Mutating a minibinder against a Treponema berlinense substrate-binding protein

The surface covered by the binder centered on one helical face of the target, where aromatic and leucine side chains surrounded a lysine. The target was a transporter substrate-binding domain-containing protein from Treponema berlinense, possibly just one domain of it. All structures and binding outcomes here came from a computer model, and none was measured.

Target sequence: MSLAFLVGNDASAVEDNLFEDQTVRLGYFYRPSFQEGMQDDEQKNGFGYEYLQKISYLSGWRYEYVYGTFETLFEKLKSGEIDILAGVRDTKERRGLVNFSDFIMSQEDGENYYICTAKRRTDLLKKLNSTLS

Starting binder, 89 residues: MTLEEKIKKAFKLELKLLSNGFSFGAFNVTTFLKAKSKEERERQINEYEYLKEIRKKEKFSLFSSSDEDDENEEKIIKLMKEIAEELNQ

The two are predicted to dock like this:
Amino acid sequence: MSLAFLVGNDASAVEDNLFEDQTVRLGYFYRPSFQEGMQDDEQKNGFGYEYLQKISYLSGWRYEYVYGTFETLFEKLKSGEIDILAGVRDTKERRGLVNFSDFIMSQEDGENYYICTAKRRTDLLKKLNSTLS
Amino acid sequence: MTLEEKIKKAFKLELKLLSNGFSFGAFNVTTFLKAKSKEERERQINEYEYLKEIRKKEKFSLFSSSDEDDENEEKIIKLMKEIAEELNQ
């Protein structure tokens, strides 16, 4: 992923990722101001989107977006149909079902939200934690 | 460090500060890199330094928070000034 892609200076280069090491399937749900742009040809924005783009730049990950509601995407994360889901509220039940990063992504109304990986994808969890450390 | 390495380090520092729940917001490196002028880069750095000083006053009067967070804020300011200097050339 080039610097120009990250800051949007060259739209034609946006789909070329010069630093791509690994493609990951990222669940992407609508939430105003957090994640917007619910199809591949729609401009994406929001705090969660930008956070994920910074992760992509630092990790070398290229995202394959999988769109849906949070509930549907969390089921897919549990089953391994997707690899990563951001904006997951920290609950005891969920921590038993998927991997949570070591780092808080955001806080809202006293609740902590994390980036999560599918349980079997400990390789992605390690990469995520090393990226954020 | 190369410019690219500085930018990557700046993003890491931003994400570390965000993970600690900064209520004032961390420095937004993406918005900085989108700046189209030297003046806008200087404005963004100066604004962050001002907010940092306000946050230090609030922490001092209430209770201190993480020394690591304070160090990371100083590191990102220094780094963004170095990046600005290279971009302004």
């Amino acid at each position: 992923m080039s610097l120009a892609f990250l800051v949007g200076n060259d739209a034609s280069a946006v789909e070329d990722n010069l630093f791509e090491d690994q493609t990951v399937r990222l669940g992407y749900f609508y939430r105003p101001s957090f994640q917007e742009g619910m199809q591949d040809d729609e401009q994406k924005n929001g705090f969660g989107y930008e956070y994920l783009q910074k992760i992509s730049y630092l990790s070398g990950w290229r995202y394959e977006y999988v769109y849906g509601t949070f509930e549907t995407l969390f089921e897919k994360l549990k089953s391994g149909e997707i690899d990563i889901l951001a904006g997951v509220r920290d609950t005891k039940e969920r921590r038993g079902l998927v991997n949570f990063s070591d780092f808080i992504m955001s806080q809202e109304d006293g609740e902590n939200y994390y980036i999560c990986t599918a349980k079997r994808r400990t390789d992605l969890l390690k990469k995520l934690n090393s990226t954020l450390s | 460090m190369t410019l690219e390495e500085k930018i990557k380090k700046a993003f890491k520092l931003e994400l570390k500060l965000l993970s600690n729940g900064f209520s004032f917001g961390a420095f937004n490196v993406t918005t900085f890199l989108k700046a189209k002028s030297k003046e806008e880069r200087e404005r963004q750095i100066n604004e962050y330094e001002y907010l940092k000083e306000i946050r230090k006053k609030e922490k001092f009067s209430l209770f201190s928070s993480s020394d690591e967070d304070d160090e990371n804020e100083e590191k990102i300011i220094k780094l963004m000034k170095e990046i600005a200097e290279e971009l302004n050339q």

The binder's first helix lay along target Phe47, Tyr51, Lys54, Tyr57 and Leu58 and reached both ends of the target chain. Its second helix touched target Val7.

Trial 1. For isoleucine 7 to methionine, lysine 8 to serine, phenylalanine 11 to glutamine and glutamate 14 to lysine, the model expected binding to fall sharply. No reliable complex emerged. Binder Phe11 had rested against target Leu6, Lys54, Tyr57 and Leu58, and Glu14 had formed a salt bridge with that lysine. Lost hydrophobic contact and charge repulsion were both plausible causes.

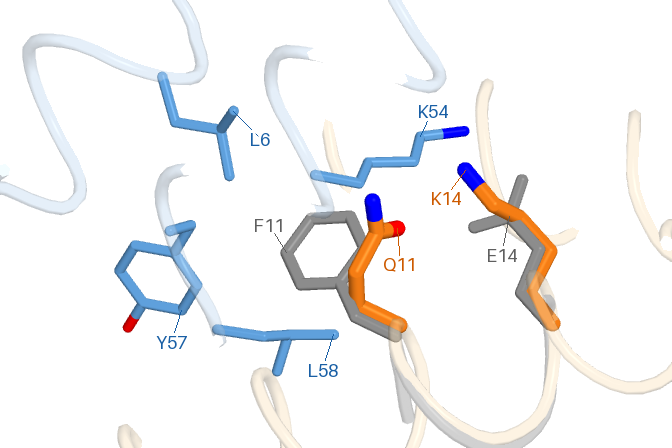
Phenylalanine 11 to glutamine and glutamate 14 to lysine, overlaid on the earlier pose (old side chains gray, new ones orange), with target Leu6, Lys54, Tyr57 and Leu58 in blue. These views use one predicted model apiece and draw its polar contacts as dashes; the description keeps to bonds found in a majority of the models.

Trial 2. The binder with isoleucine 7 to glutamate and glycine 21 to serine was predicted to bind less avidly than the starting design. Glu7 exchanged packing on target Leu3 for a hydrogen bond to Tyr57, while position 21 still only grazed target Gln107. The binder shifted, and its Thr30 gained a hydrogen bond to target Lys54, but contacts with target Leu6, Val7 and Leu132 were lost. The polar gains apparently did not repay the lost packing.

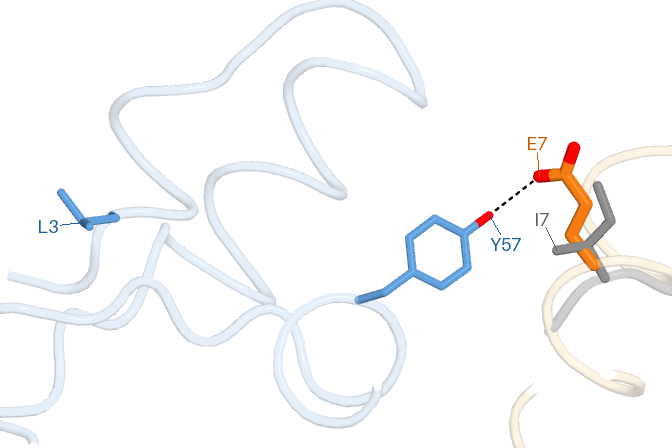
Isoleucine 7 to glutamate, with target Leu3 and Tyr57.

Trial 3. This variant carried leucine 15 to glycine and leucine 33 to alanine; predicted affinity decreased greatly. The model could not place it with confidence. Binder Leu15 had nestled against target Tyr51, Lys54 and Leu132, and Leu33 against target Val7. Both mutations removed hydrophobic bulk, and glycine may also have weakened the helix.

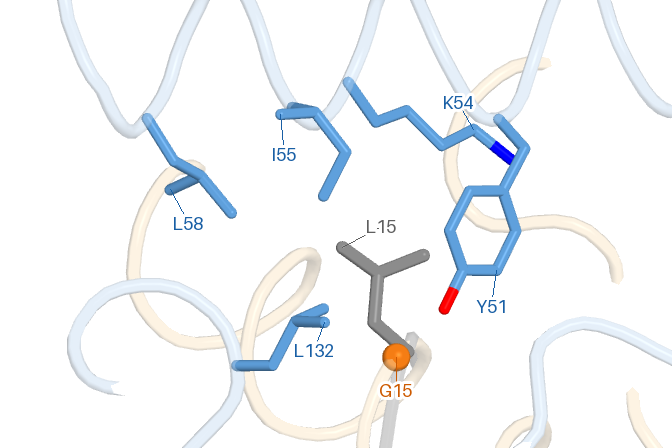
Leucine 15 to glycine, overlaid on the earlier pose, with target Tyr51, Lys54 and Leu132.

Trial 4. As far as predicted binding went, glutamate 4 to lysine, glutamate 14 to leucine, leucine 15 to isoleucine and lysine 36 to arginine were together highly detrimental. No dependable pose was found. Positions 4 and 36 had hardly touched the target, and position 15 stayed hydrophobic, making the lost salt bridge from Glu14 to target Lys54 a reasonable suspect.

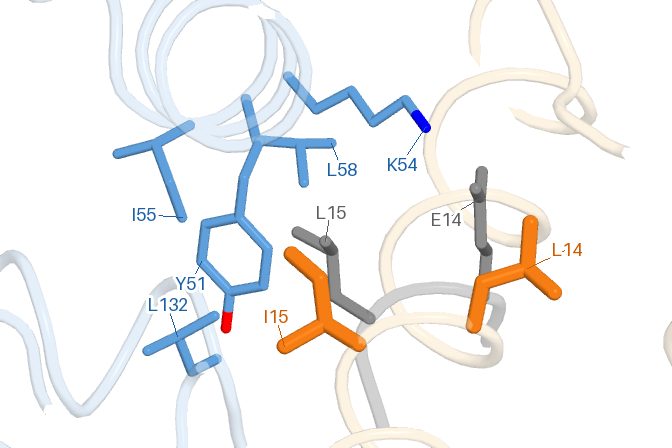
Leucine 15 to isoleucine and glutamate 14 to leucine, overlaid on the earlier pose, with target Tyr51, Lys54 and Leu132.

Trial 5. For phenylalanine 11 to tryptophan, lysine 12 to threonine, leucine 15 to glutamine and threonine 30 to glutamate, the model expected binding to drop steeply. The binder's placement became uncertain. Tryptophan may have crowded target Tyr57 and Leu58, while glutamine brought a polar amide to a spot where leucine had packed on target Tyr51 and Leu132.

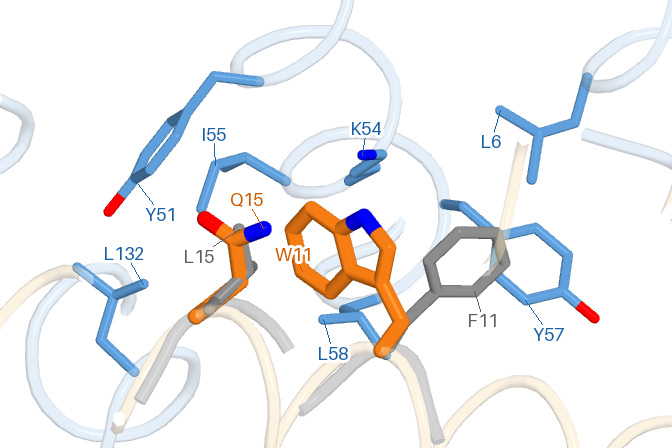
Phenylalanine 11 to tryptophan and leucine 15 to glutamine, overlaid on the earlier pose, with target Tyr51, Tyr57, Leu58 and Leu132.

Trial 6. With lysine 12 to tyrosine, serine 19 to isoleucine, leucine 33 to valine and lysine 34 to glutamine, the binder was predicted to bind far less avidly. The original residues had touched the rim of the site: Lys12 at target Thr131, Ser19 at Phe103, and Leu33 and Lys34 at Val7. Without a trustworthy pose, the contacts could not explain the loss.

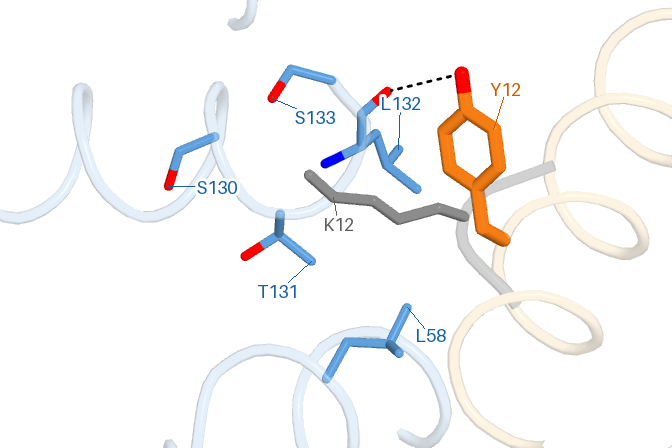
Lysine 12 to tyrosine, with target Leu58, Thr131, Leu132 and Ser133.

Trial 7. This variant combined glutamate 14 to lysine with leucine 33 to isoleucine; computed affinity fell far below the starting design's. No convincing complex formed. The swap beside target Val7 was chemically mild, so the likelier cause was the positive charge facing target Lys54, though it was not tested alone.

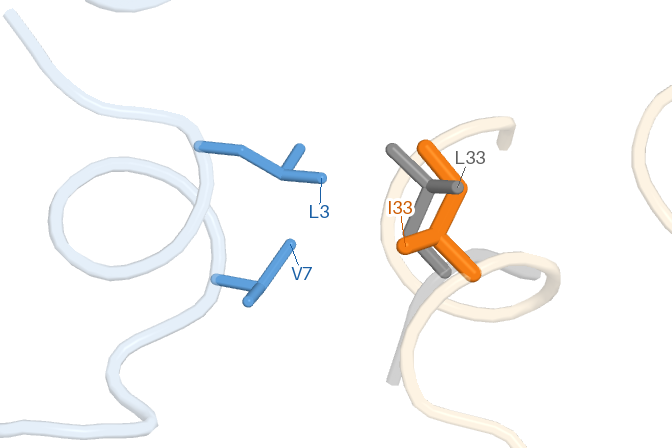
Leucine 33 to isoleucine, overlaid on the earlier pose, with target Leu3 and Val7.

Trial 8. For predicted binding, phenylalanine 11 to leucine and threonine 30 to leucine were together highly beneficial. Leu11 kept the contacts with target Lys54, Tyr57 and Leu58 but gave up Leu6. Where Thr30 had only brushed the surface, Leu30 packed against target Gln53, Lys54 and Tyr57. Binder Glu4 gained a hydrogen bond to target Tyr57, and Lys12 one to the backbone of target Thr131, although contacts with target Val7 and Leu132 lapsed. The leucines probably fitted well around the tyrosine ring and the lysine's hydrocarbon stem. Both were carried forward in the new best design so far.

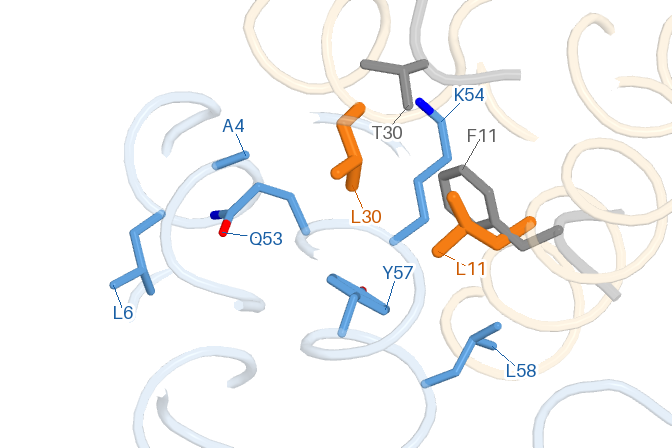
Phenylalanine 11 to leucine and threonine 30 to leucine, with target Gln53, Lys54, Tyr57 and Leu58.

Trial 9. For leucine 15 to isoleucine and serine 23 to tyrosine, the model expected binding to hold about level. Ile15 kept target Tyr51 and Lys54 and reached Leu132, while Tyr23, like the serine, made no lasting contact. Binder Lys12 lost its hydrogen bonds to the backbone of target Ser130 and Thr131, perhaps offsetting the added packing. The pair was not adopted here.

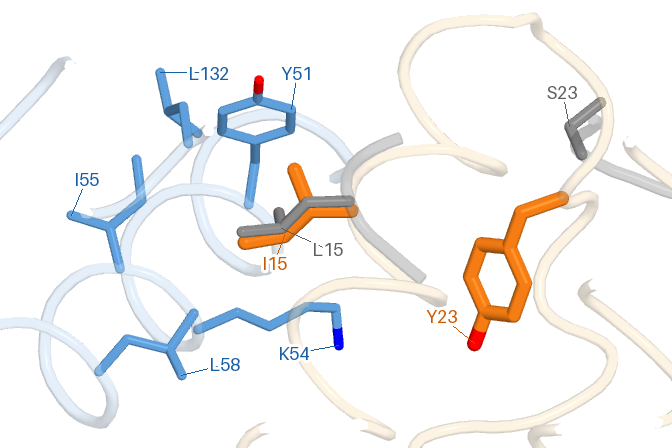
Leucine 15 to isoleucine and serine 23 to tyrosine, with target Tyr51, Lys54 and Leu132.

Trial 10. The binder with leucine 11 to histidine and leucine 15 to alanine was predicted to bind much less avidly than the best design so far. It had no reliable pose. These leucines had covered target Tyr51, Lys54, Tyr57 and Leu58, a patch that a polar ring and a lone methyl group probably covered poorly.

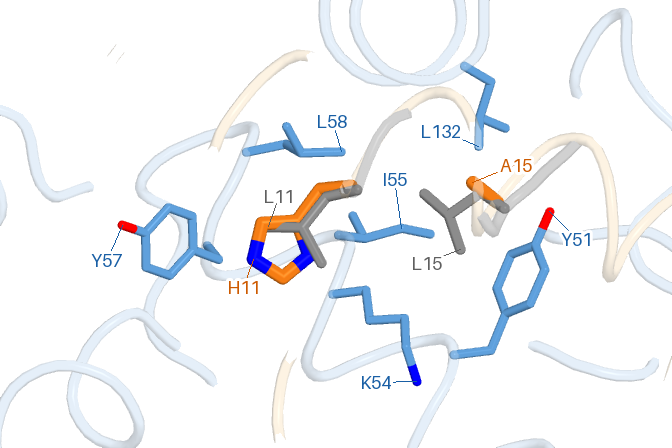
Leucine 11 to histidine and leucine 15 to alanine, overlaid on the earlier pose, with target Tyr51, Lys54, Tyr57 and Leu58.

Trial 11. This variant carried leucine 15 to isoleucine, serine 23 to tyrosine, phenylalanine 63 to glycine and glutamate 73 to alanine; predicted affinity increased over the best design so far. Ile15 again reached target Leu132, but now Tyr23 lay against target Phe47 and Glu50, and Lys12 hydrogen-bonded to the backbone of target Ser133. Only positions 63 and 73 differed from trial 9. Neither made steady contact with the target, so one or both presumably acted indirectly, perhaps by letting the Tyr23 loop settle. All four mutations were carried forward.

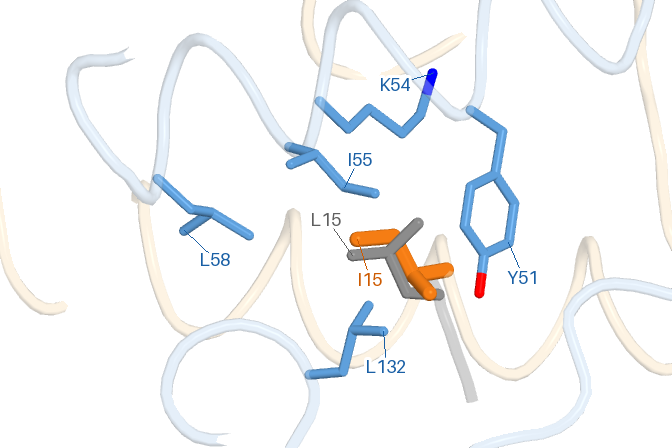
Leucine 15 to isoleucine, with target Tyr51, Lys54 and Leu132.

Trial 12. As far as modelled binding went, tyrosine 23 to phenylalanine, lysine 34 to leucine, alanine 35 to valine and leucine 87 to phenylalanine were jointly detrimental. Phe23 still rested on target Phe47 and Glu50, positions 34 and 35 stayed clear of the target, and Phe87 gained contact with target Val7. These contacts did not account for the decline.

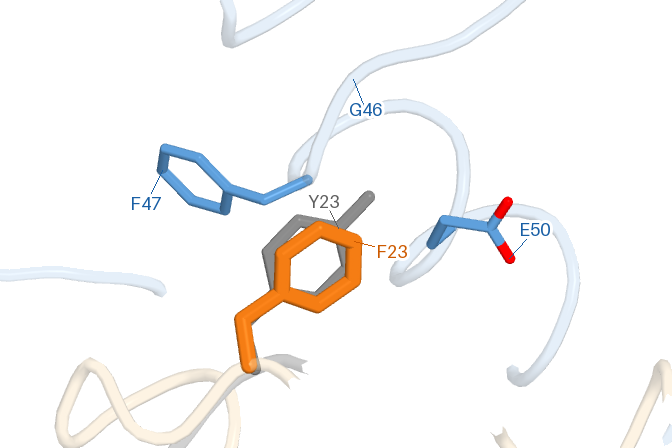
Tyrosine 23 to phenylalanine, with target Gly46, Phe47 and Glu50.

Trial 13. For glutamate 14 to serine, leucine 18 to tryptophan, serine 19 to isoleucine and leucine 33 to phenylalanine, the model expected binding to fall heavily. It found no credible pose. Serine could not keep the salt bridge to target Lys54, and tryptophan may have overfilled the space beside target Phe47 and Tyr51. Isoleucine also lacked the hydroxyl of Ser19, a residue that had hydrogen-bonded to the backbone of target Ile104 and Met105.

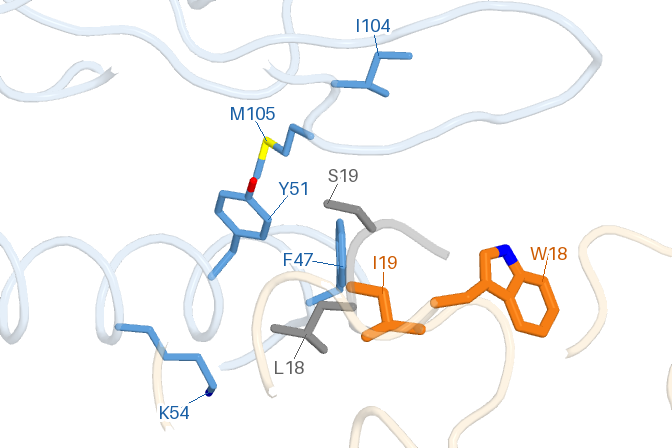
Serine 19 to isoleucine and leucine 18 to tryptophan, overlaid on the earlier pose, with target Phe47, Tyr51, Ile104 and Met105.

Trial 14. With lysine 8 to leucine and lysine 12 to glutamine, the binder was expected to bind far less avidly than the best design so far. Position 8 moved from target Leu58 to Tyr57. Gln12 kept the lysine's contacts and added packing on target Leu132 and a backbone hydrogen bond to Thr131. However, binder Glu4 lost its hold on target Tyr57, and Tyr23 left target Phe47 as binder Phe24 met it. Those losses, or the removal of positive charge, may have outweighed the gains.

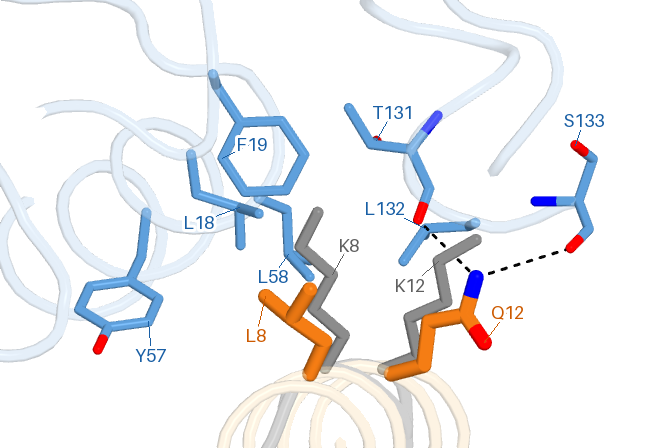
Lysine 12 to glutamine and lysine 8 to leucine, with target Tyr57, Leu58, Thr131, Leu132 and Ser133.

Trial 15. This variant carried glutamate 4 to leucine and leucine 11 to tyrosine; predicted affinity decreased markedly. Leu4 touched the target's Leu18 instead of hydrogen-bonding to its Tyr57. Tyr11 kept the same partners as leucine, but binder Leu30 lost contact with target Lys54. The missing hydrogen bond and the bulkier ring could each have contributed.

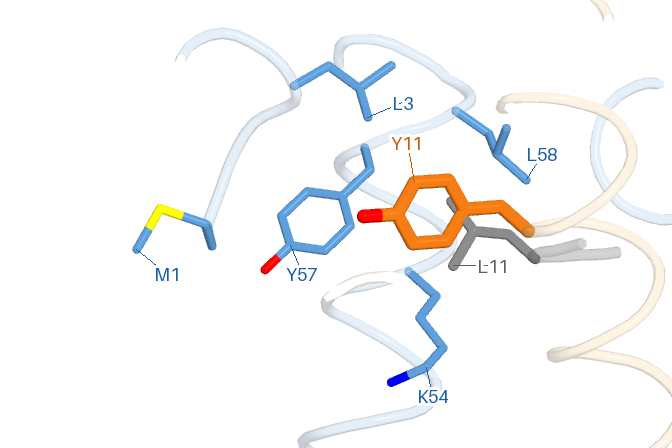
Leucine 11 to tyrosine, with target Lys54, Tyr57 and Leu58.

Trial 16. In terms of predicted binding, lysine 12 to glutamine, glutamate 14 to glutamine, isoleucine 15 to methionine and lysine 34 to tyrosine were together strongly detrimental. Met15 added contact with target Ile55, and Tyr34 with target Leu3 and Val7. But Gln14 touched target Lys54 without a salt bridge, and Gln12 left target Leu58 and bonded to the backbone of Thr131 instead of Ser133. The binder shifted, and its Glu4 let go of target Tyr57. Extra packing seemingly could not replace these polar anchors.

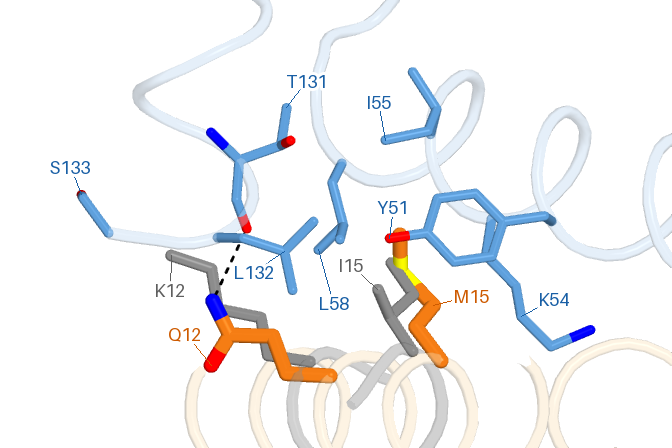
Isoleucine 15 to methionine and lysine 12 to glutamine, with target Tyr51, Ile55, Thr131, Leu132 and Ser133.

The best design overall came from trial 11. It carried Leu11, Ile15, Tyr23, Leu30, Gly63 and Ala73, had a confidently modelled interface, and was predicted to bind far better than the starting design.

Final binder: MTLEEKIKKALKLEIKLLSNGFYFGAFNVLTFLKAKSKEERERQINEYEYLKEIRKKEKFSLGSSSDEDDENAEKIIKLMKEIAEELNQ

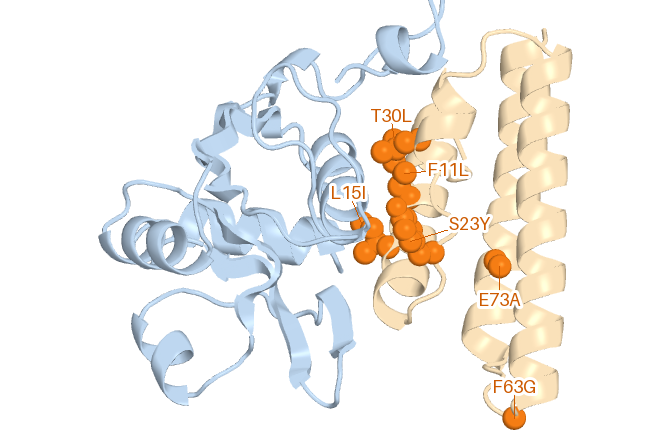
The whole final complex, with the target pale blue, the binder pale orange and side chains differing from the start as orange spheres.

The predictions favored medium-sized aliphatic side chains along the target's central helix: leucine at binder positions 11 and 30 around target Lys54 and Tyr57, isoleucine or leucine at 15 against Tyr51, and leucine at 18 beside Phe47. Binder Tyr23 extended this patch in the design that also had Gly63 and Ala73. Around it, the favored polar contacts were binder Glu14 to target Lys54, Glu4 to target Tyr57, and Lys12 and Ser19 to the target backbone.

The model disfavored variants that lost the negative charge at binder position 14, placed polar or bulky aromatic residues at 11, put tiny or polar residues at 15, or replaced Lys12 or Ser19. Since mutations always came in groups, these preferences remained inferences about individual positions.